Biochemist: The target is the cell shape determination protein CcmA: MDRDDKIDSIIGKSTVINGDIKVDGATKIDGTVEGNITAKDSLIVGRDAVVKGTIVCKSAIIGGQVQGNVTAHEIVELQSGARVAGDIVCKGIIIKDGVFFEGNCRMSQKTKEKQEK

The starting antibody Fv is: VH: EVQLVESGGGLVQPGGSLRLSCAASGFTFSSYAMNWVRQAPGKGLEWVGQIMNKAFSYWTHYAESVKGRFTISRDDSKNSLYLQMNSLKTEDTAVYYCARTAKRDRGLDYWGQGTTVTVSS VL: DIVMTQTPLSLSVTPGQPASISCKSSQSFFDDTLSLFLNWVLQKPGQSPQRLIYWASNRASGVPDRFSGSGSGTDFTLKISRVEAEDVGVYYCMQSLQNPTFGQGTKLEIK

The predicted pose of the binder on its target:
Amino acid sequence: MDRDDKIDSIIGKSTVINGDIKVDGATKIDGTVEGNITAKDSLIVGRDAVVKGTIVCKSAIIGGQVQGNVTAHEIVELQSGARVAGDIVCKGIIIKDGVFFEGNCRMSQKTKEKQEK
Amino acid sequence: EVQLVESGGGLVQPGGSLRLSCAASGFTFSSYAMNWVRQAPGKGLEWVGQIMNKAFSYWTHYAESVKGRFTISRDDSKNSLYLQMNSLKTEDTAVYYCARTAKRDRGLDYWGQGTTVTVSS
Amino acid sequence: DIVMTQTPLSLSVTPGQPASISCKSSQSFFDDTLSLFLNWVLQKPGQSPQRLIYWASNRASGVPDRFSGSGSGTDFTLKISRVEAEDVGVYYCMQSLQNPTFGQGTKLEIK
């Protein structure tokens, strides 16, 4: 995964959003969001960011605080200083030193009906 | 045996307030996120909100229809979940259920019997 | 919000015959994402809801094997292989991927 992809949208540090966010392109959140986030590409939750709600995305890099569940199609990376309270479903997880994570992490798998004989 | 018992429902006028309780037993209440779900007369189920456990700082999430008017709280020492309803509207008339969030799948695995709230002039 | 749409809204079934209920979501996600959070709930007459199925196809504890769930993407199905009298009630699909939302419900009656 190339983390240097161009950022299509930025939500700045002084921004507070009460509502749901849907984005197609790579997005960085540096502010506060209370609501559900659906991203079709990568999502970066910056070091000062606070997300209260669910995140559904392709992949995520989390440096700030997330209070709620995270569902990523691919990889979730928790950077040093990140705080996540909730469950994570993804194909792979990277946890750096100095991360606080409380919740369950489940690697996504084929559904039972796709694997049953 | 997991049990959830709601109480506190009643008749209230529009603009009024009411507090619902849910008593939990048969499981470690403090380790589960808890929910309120309601059902208007003759209608389907509608999720109202969730409160996380202590490990997640008791953060709350609400349906848009109740945000700013309803407050979910809990007292883990009493195994109790609460719903404070303010600025009640006639569309808040419903049976209110408490429900537990399953840890593995985020679904609602156990439900109470419900308590009825009627908001009418 | 993710809107869940059930069909039919009402079923009348002779005992011993099969029943099938469809549930569709208003939004698509990556392949199996929604199925990881798709539930079926039964509310029998005069009773509170009870969970039947989670992860689209896994039966909750105590649920008879005549109940089965399937589906992927946006389309999900609950089947009852042989309807019994105690199966009467309203069936809801529900997603828990985001803020939970329920289908409209399907009322199952015995002919």

How does it sit?

Structural biologist: Mostly across the target's strands. Numbering sequentially along each chain, light F29, F37 and L97 cover a patch including target V56, T71 and V89, while light F30 lies against target C57, K58 and H73. Heavy F56 and W59 add aromatic packing, and heavy R106 and light Q98 supply hydrogen bonds. All structures and binding outcomes here are computed, with no measurements behind them.

Biochemist: What does light Q98S do?

Structural biologist: Predicted binding is reduced, so the start remains our baseline, the best design so far. This CDR-L3 glutamine touches target N36 and V56 and hydrogen-bonds to target T38. Serine may be too short to reach them, though its placement is uncertain.

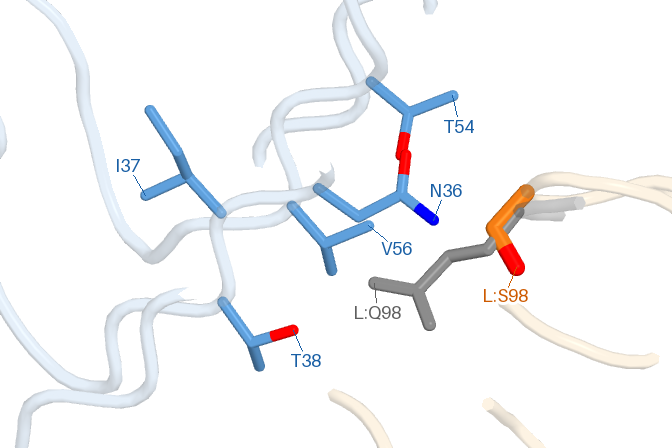
Light Q98S overlaid on the earlier pose near target N36, T38 and V56, with the old side chain gray, the new orange and target residues blue. In every panel, a dashed line is a polar contact in that particular model; only those that persist from model to model count as bonds in the text.

Biochemist: And heavy R106Y/light F37W?

Structural biologist: It scores below the baseline. The CDR-H3 arginine hydrogen-bonds to target T71 and the V70 backbone, and the CDR-L1 phenylalanine covers target T71 and V89. Bulkier rings may not fit, but the mutant has no reliable pose, and neither change is isolated.

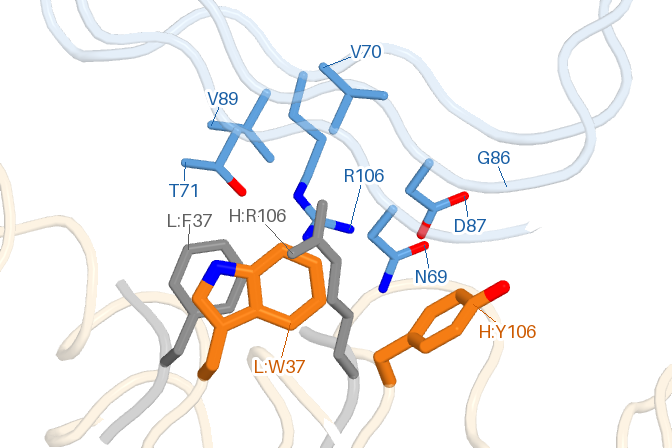
Heavy R106Y/light F37W beside target V70, T71 and V89.

Biochemist: Light F30L?

Structural biologist: Predicted affinity decreases. Leucine's position is unresolved, but it plausibly covers target C57, K58 and H73 less well than a flat ring in CDR-L1 does.

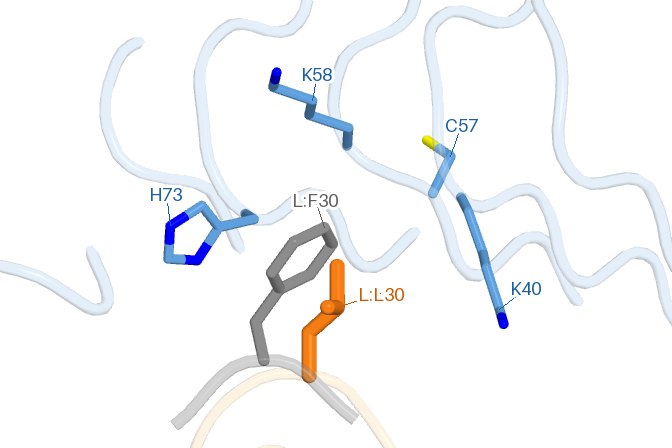
Light F30L beside target C57, K58 and H73.

Biochemist: What about heavy F56W/heavy R106L/light F37Y?

Structural biologist: Predicted binding is reduced. Heavy F56, in CDR-H2, rests on target A85, G86 and G103. The new rings could crowd the interface, and leucine cannot make arginine's side-chain hydrogen bonds, but no dependable structure separates these possibilities.

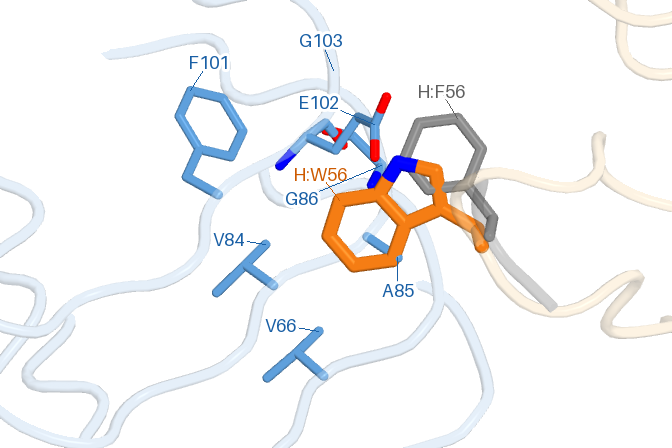
Heavy F56W overlaid on the earlier pose near target A85, G86 and G103.

Biochemist: Light L97T?

Structural biologist: This mutant scores below the baseline. The CDR-L3 leucine nestles against target V56 and T71. Smaller, more polar threonine probably gives up hydrophobic packing, although its contacts are uncertain.

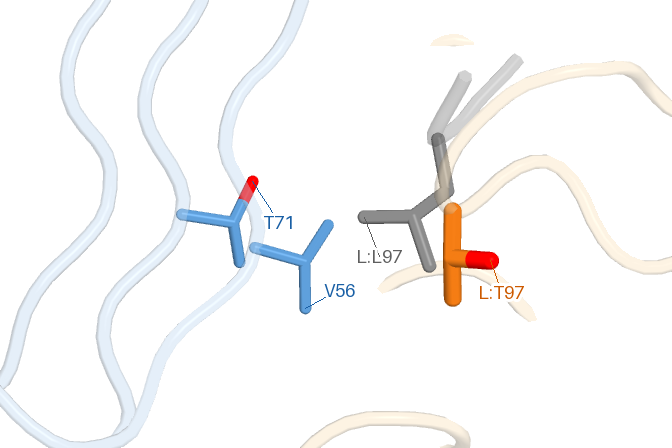
Light L97T beside target V56 and T71.

Biochemist: Light D31E?

Structural biologist: Predicted binding is improved, and this becomes the baseline. Neither acid makes a steady target contact from this CDR-L1 position, so contacts don't explain the gain.

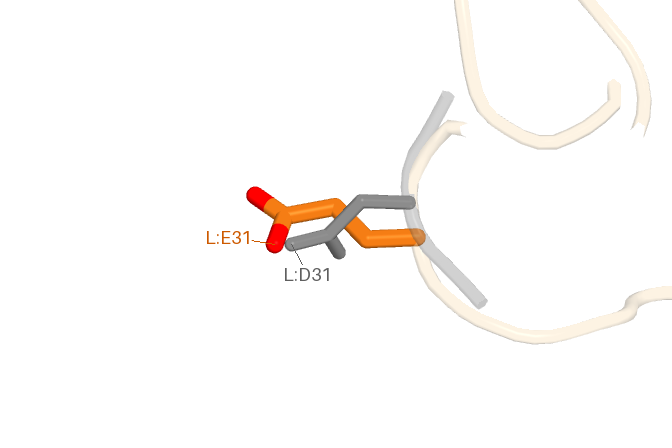
Light D31E, with no target residue close enough to draw.

Biochemist: How does heavy W59T/light F30N fare?

Structural biologist: Predicted affinity decreases. In the baseline, heavy W59 of CDR-H2 lies against target K52 and Q67, hydrogen-bonding to the latter, and light F30 meets target K40, K58 and H73. The mutant's pose is unclear; small polar residues presumably cannot replace those broad surfaces.

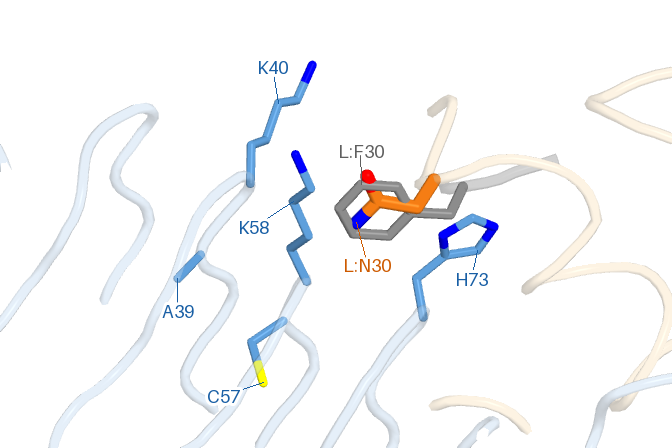
Light F30N beside target K40, K58 and H73.

Biochemist: Heavy W59V/light F37I/light L97R?

Structural biologist: It scores far below the baseline. It removes the rings facing target K52 and V89 and puts a charge where leucine meets hydrophobic target V56. Any of these could hurt, and no trustworthy pose emerges.

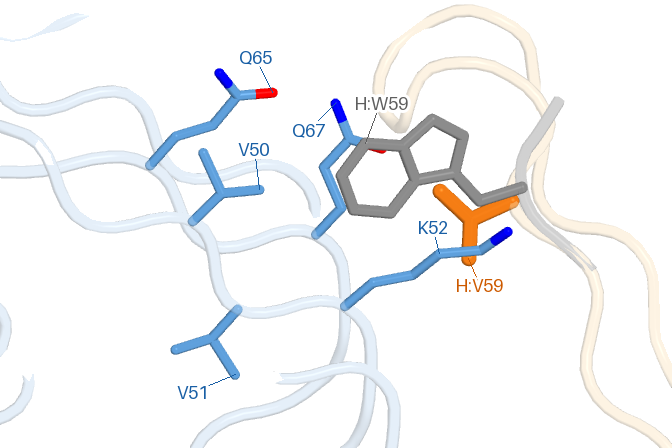
Heavy W59V overlaid on the earlier pose near target K52 and Q67.

Biochemist: Heavy R104L?

Structural biologist: Predicted binding is essentially unchanged, so the baseline stays. In CDR-H3, arginine only grazes target N104 and R106, and leucine just brushes the latter. Heavy W59 picks up target G53, without evident benefit.

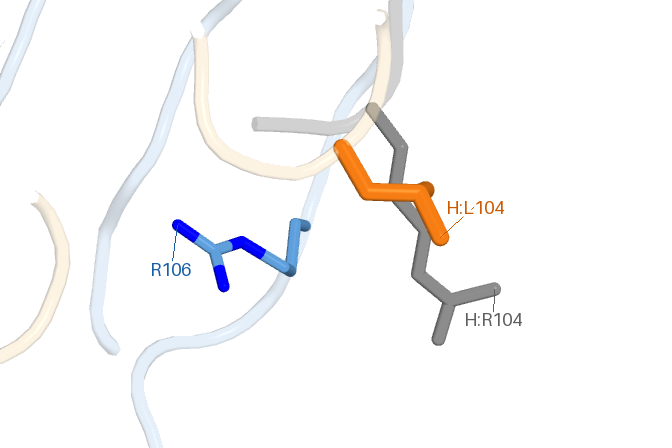
Heavy R104L beside target R106.

Biochemist: And heavy M52Q/W59Y?

Structural biologist: It scores about level with the baseline and isn't kept. Neither residue at heavy 52 steadily touches the target. Tyrosine keeps the packing against target K52 and Q67 but loses the hydrogen bond, suggesting that the ring matters more.

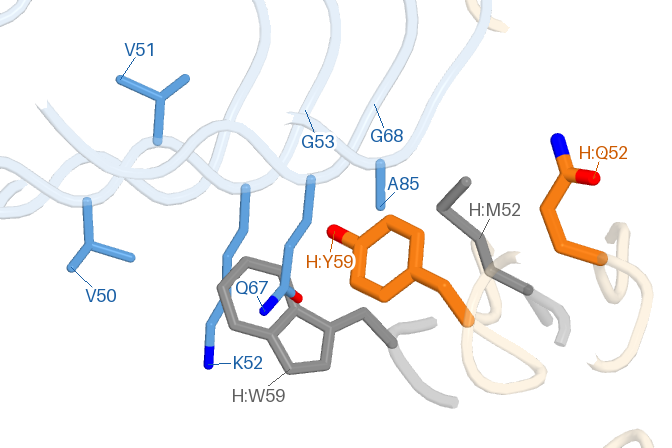
Heavy M52Q/W59Y near target K52, G53 and Q67.

Biochemist: Heavy K103G?

Structural biologist: Predicted affinity decreases sharply. The lysine has no steady target contact, so the interface offers no direct explanation. Glycine might loosen CDR-H3, which carries heavy R106, but the mutant cannot be placed reliably.

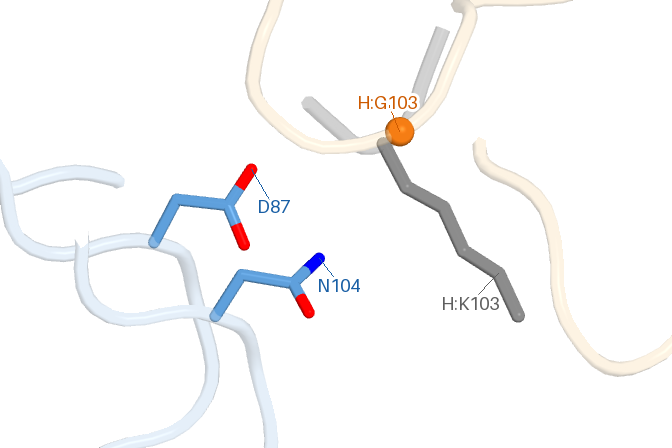
Heavy K103G overlaid on the earlier pose near target D87 and N104.

Biochemist: Light L36K/N99L?

Structural biologist: Predicted binding is reduced. Light L36 in CDR-L1 skims target V89 and S108, while light N99 in CDR-L3 hydrogen-bonds to target N36. The new arrangement is uncertain; losing that amide or adding the charge could be responsible.

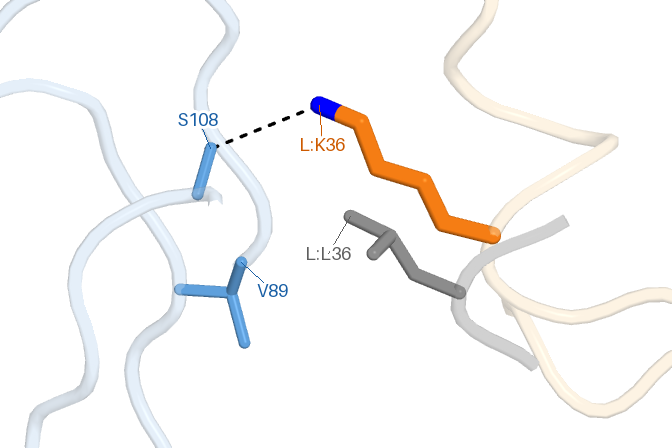
Light L36K beside target V89 and S108.

Biochemist: What happens with heavy W59N/light F37S?

Structural biologist: Predicted binding is greatly reduced. The rings covering target K52 and Q67, and target T71 and V89, give way to small polar groups. Lost packing is the likely cause, though there is no convincing pose to inspect.

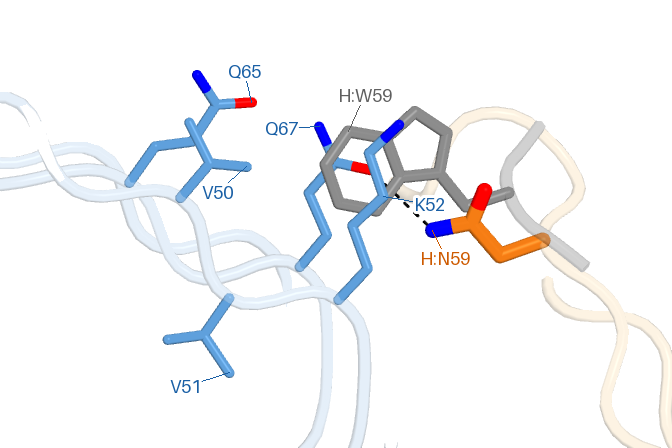
Heavy W59N beside target K52 and Q67.

Biochemist: Light F30W/Q98L?

Structural biologist: Predicted affinity increases, and both changes enter the baseline. Tryptophan keeps target K40, K58 and H73 and adds C57. Leucine holds target N36 and V56 without the bond to T38, so serine's earlier problem may be lost bulk. Light S28 also gains a backbone hydrogen bond to target K40, and heavy W59 reaches target G53. Broader nonpolar packing may help, but neither change can take sole credit.

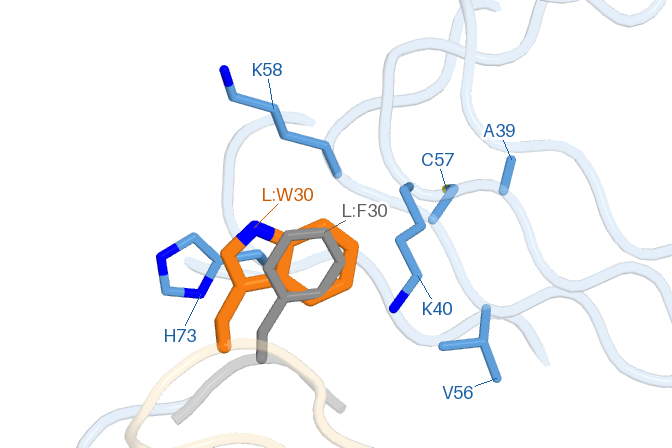
Light F30W beside target K40, C57, K58 and H73.

Biochemist: Heavy F56Q?

Structural biologist: It scores above the baseline and replaces it. Phenylalanine touches target G68, A85 and G86, whereas glutamine keeps only G86, and heavy W59 loses target G53. Reduced packing doesn't explain a gain; perhaps an amide suits the backbone exposed by these small residues.

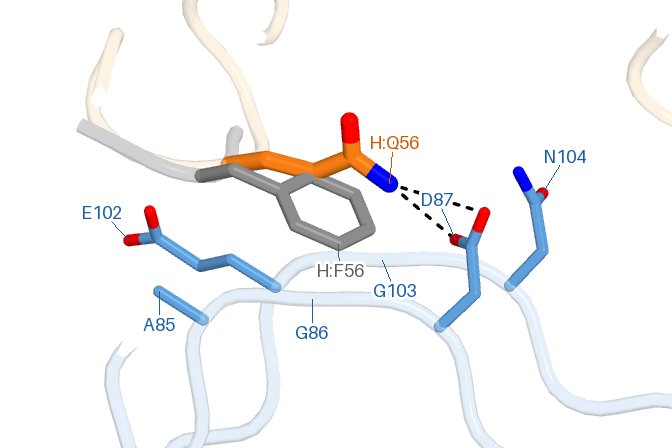
Heavy F56Q near target A85 and G86, with the old binder overlaid on the new pose.

Biochemist: Heavy R104E/light W30N/light S61D?

Structural biologist: Predicted affinity decreases. Heavy 104 retains its backbone hydrogen bond to target R106, and light 61, in CDR-L2, makes no steady contact either way. Asparagine at light 30 keeps target K58 and H73 but loses K40 and C57, making the missing ring the likeliest cause.

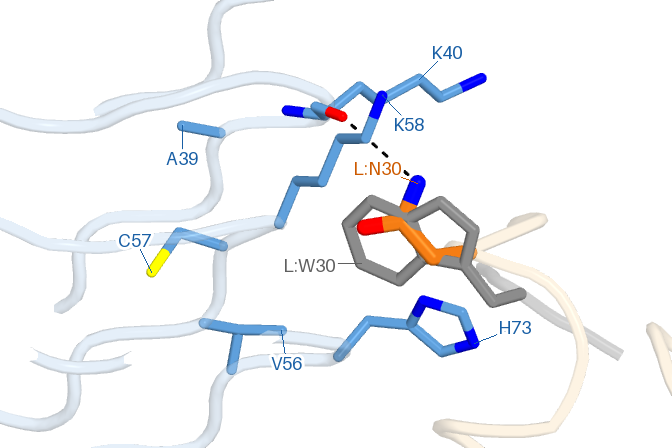
Light W30N beside target K40, C57, K58 and H73.

Biochemist: Heavy M52F/heavy R104L/light E31D?

Structural biologist: Predicted binding is improved, and all three changes are kept. The pose shifts. Heavy 104 trades its backbone bond to target R106 for one to D87, and the leucine settles against target D87, N104, C105 and R106. Heavy Q56 moves from target G86 to Q67, which heavy S57 now hydrogen-bonds. Heavy F52 brushes more surface than methionine, and light 31 still has no steady contact. Since heavy R104L alone is neutral in an earlier baseline, its packing seems to depend on the surrounding changes.

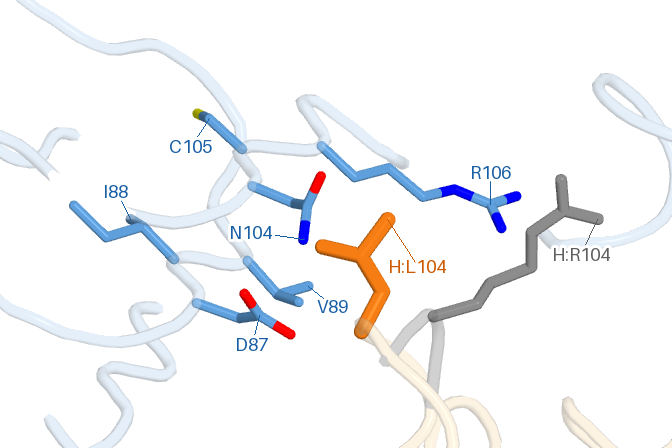
Heavy R104L near target D87, N104, C105 and R106, with the old binder overlaid on the new pose.

Biochemist: Which design ranks highest overall?

Structural biologist: That one, carrying heavy M52F/F56Q/R104L and light F30W/Q98L. It scores far above the start, with a confidently predicted interface. Its sequence is: VH: EVQLVESGGGLVQPGGSLRLSCAASGFTFSSYAMNWVRQAPGKGLEWVGQIFNKAQSYWTHYAESVKGRFTISRDDSKNSLYLQMNSLKTEDTAVYYCARTAKLDRGLDYWGQGTTVTVSS VL: DIVMTQTPLSLSVTPGQPASISCKSSQSFWDDTLSLFLNWVLQKPGQSPQRLIYWASNRASGVPDRFSGSGSGTDFTLKISRVEAEDVGVYYCMQSLLNPTFGQGTKLEIK

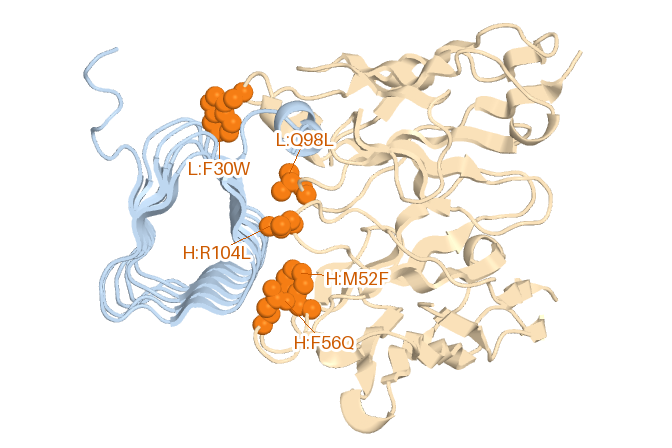
The final complex, with the target pale blue, the binder pale orange and side chains that differ from the start as orange spheres.

Biochemist: So what does this target want from a binder?

Structural biologist: The predictions favor broad packing across its strands: a large aromatic at light 30 against target K40, C57, K58 and H73, phenylalanine at light 37 over target T71 and V89, leucines at light 97 and 98 around target V56, and an aromatic at heavy 59 along target K52. In the shifted pose, leucine at heavy 104 extends that coverage.

They also favor glutamine at heavy 56, which in the final model hydrogen-bonds to the target A85 backbone, and keeping the hydrogen bonds of heavy R106 and light N99. The evidence for those last two, as for light F37 and heavy W59, comes only from combined changes. They disfavor small or polar replacements at light 30, 37, 97 and 98 or heavy 59, and glycine at heavy 103, even though that position makes no steady contact.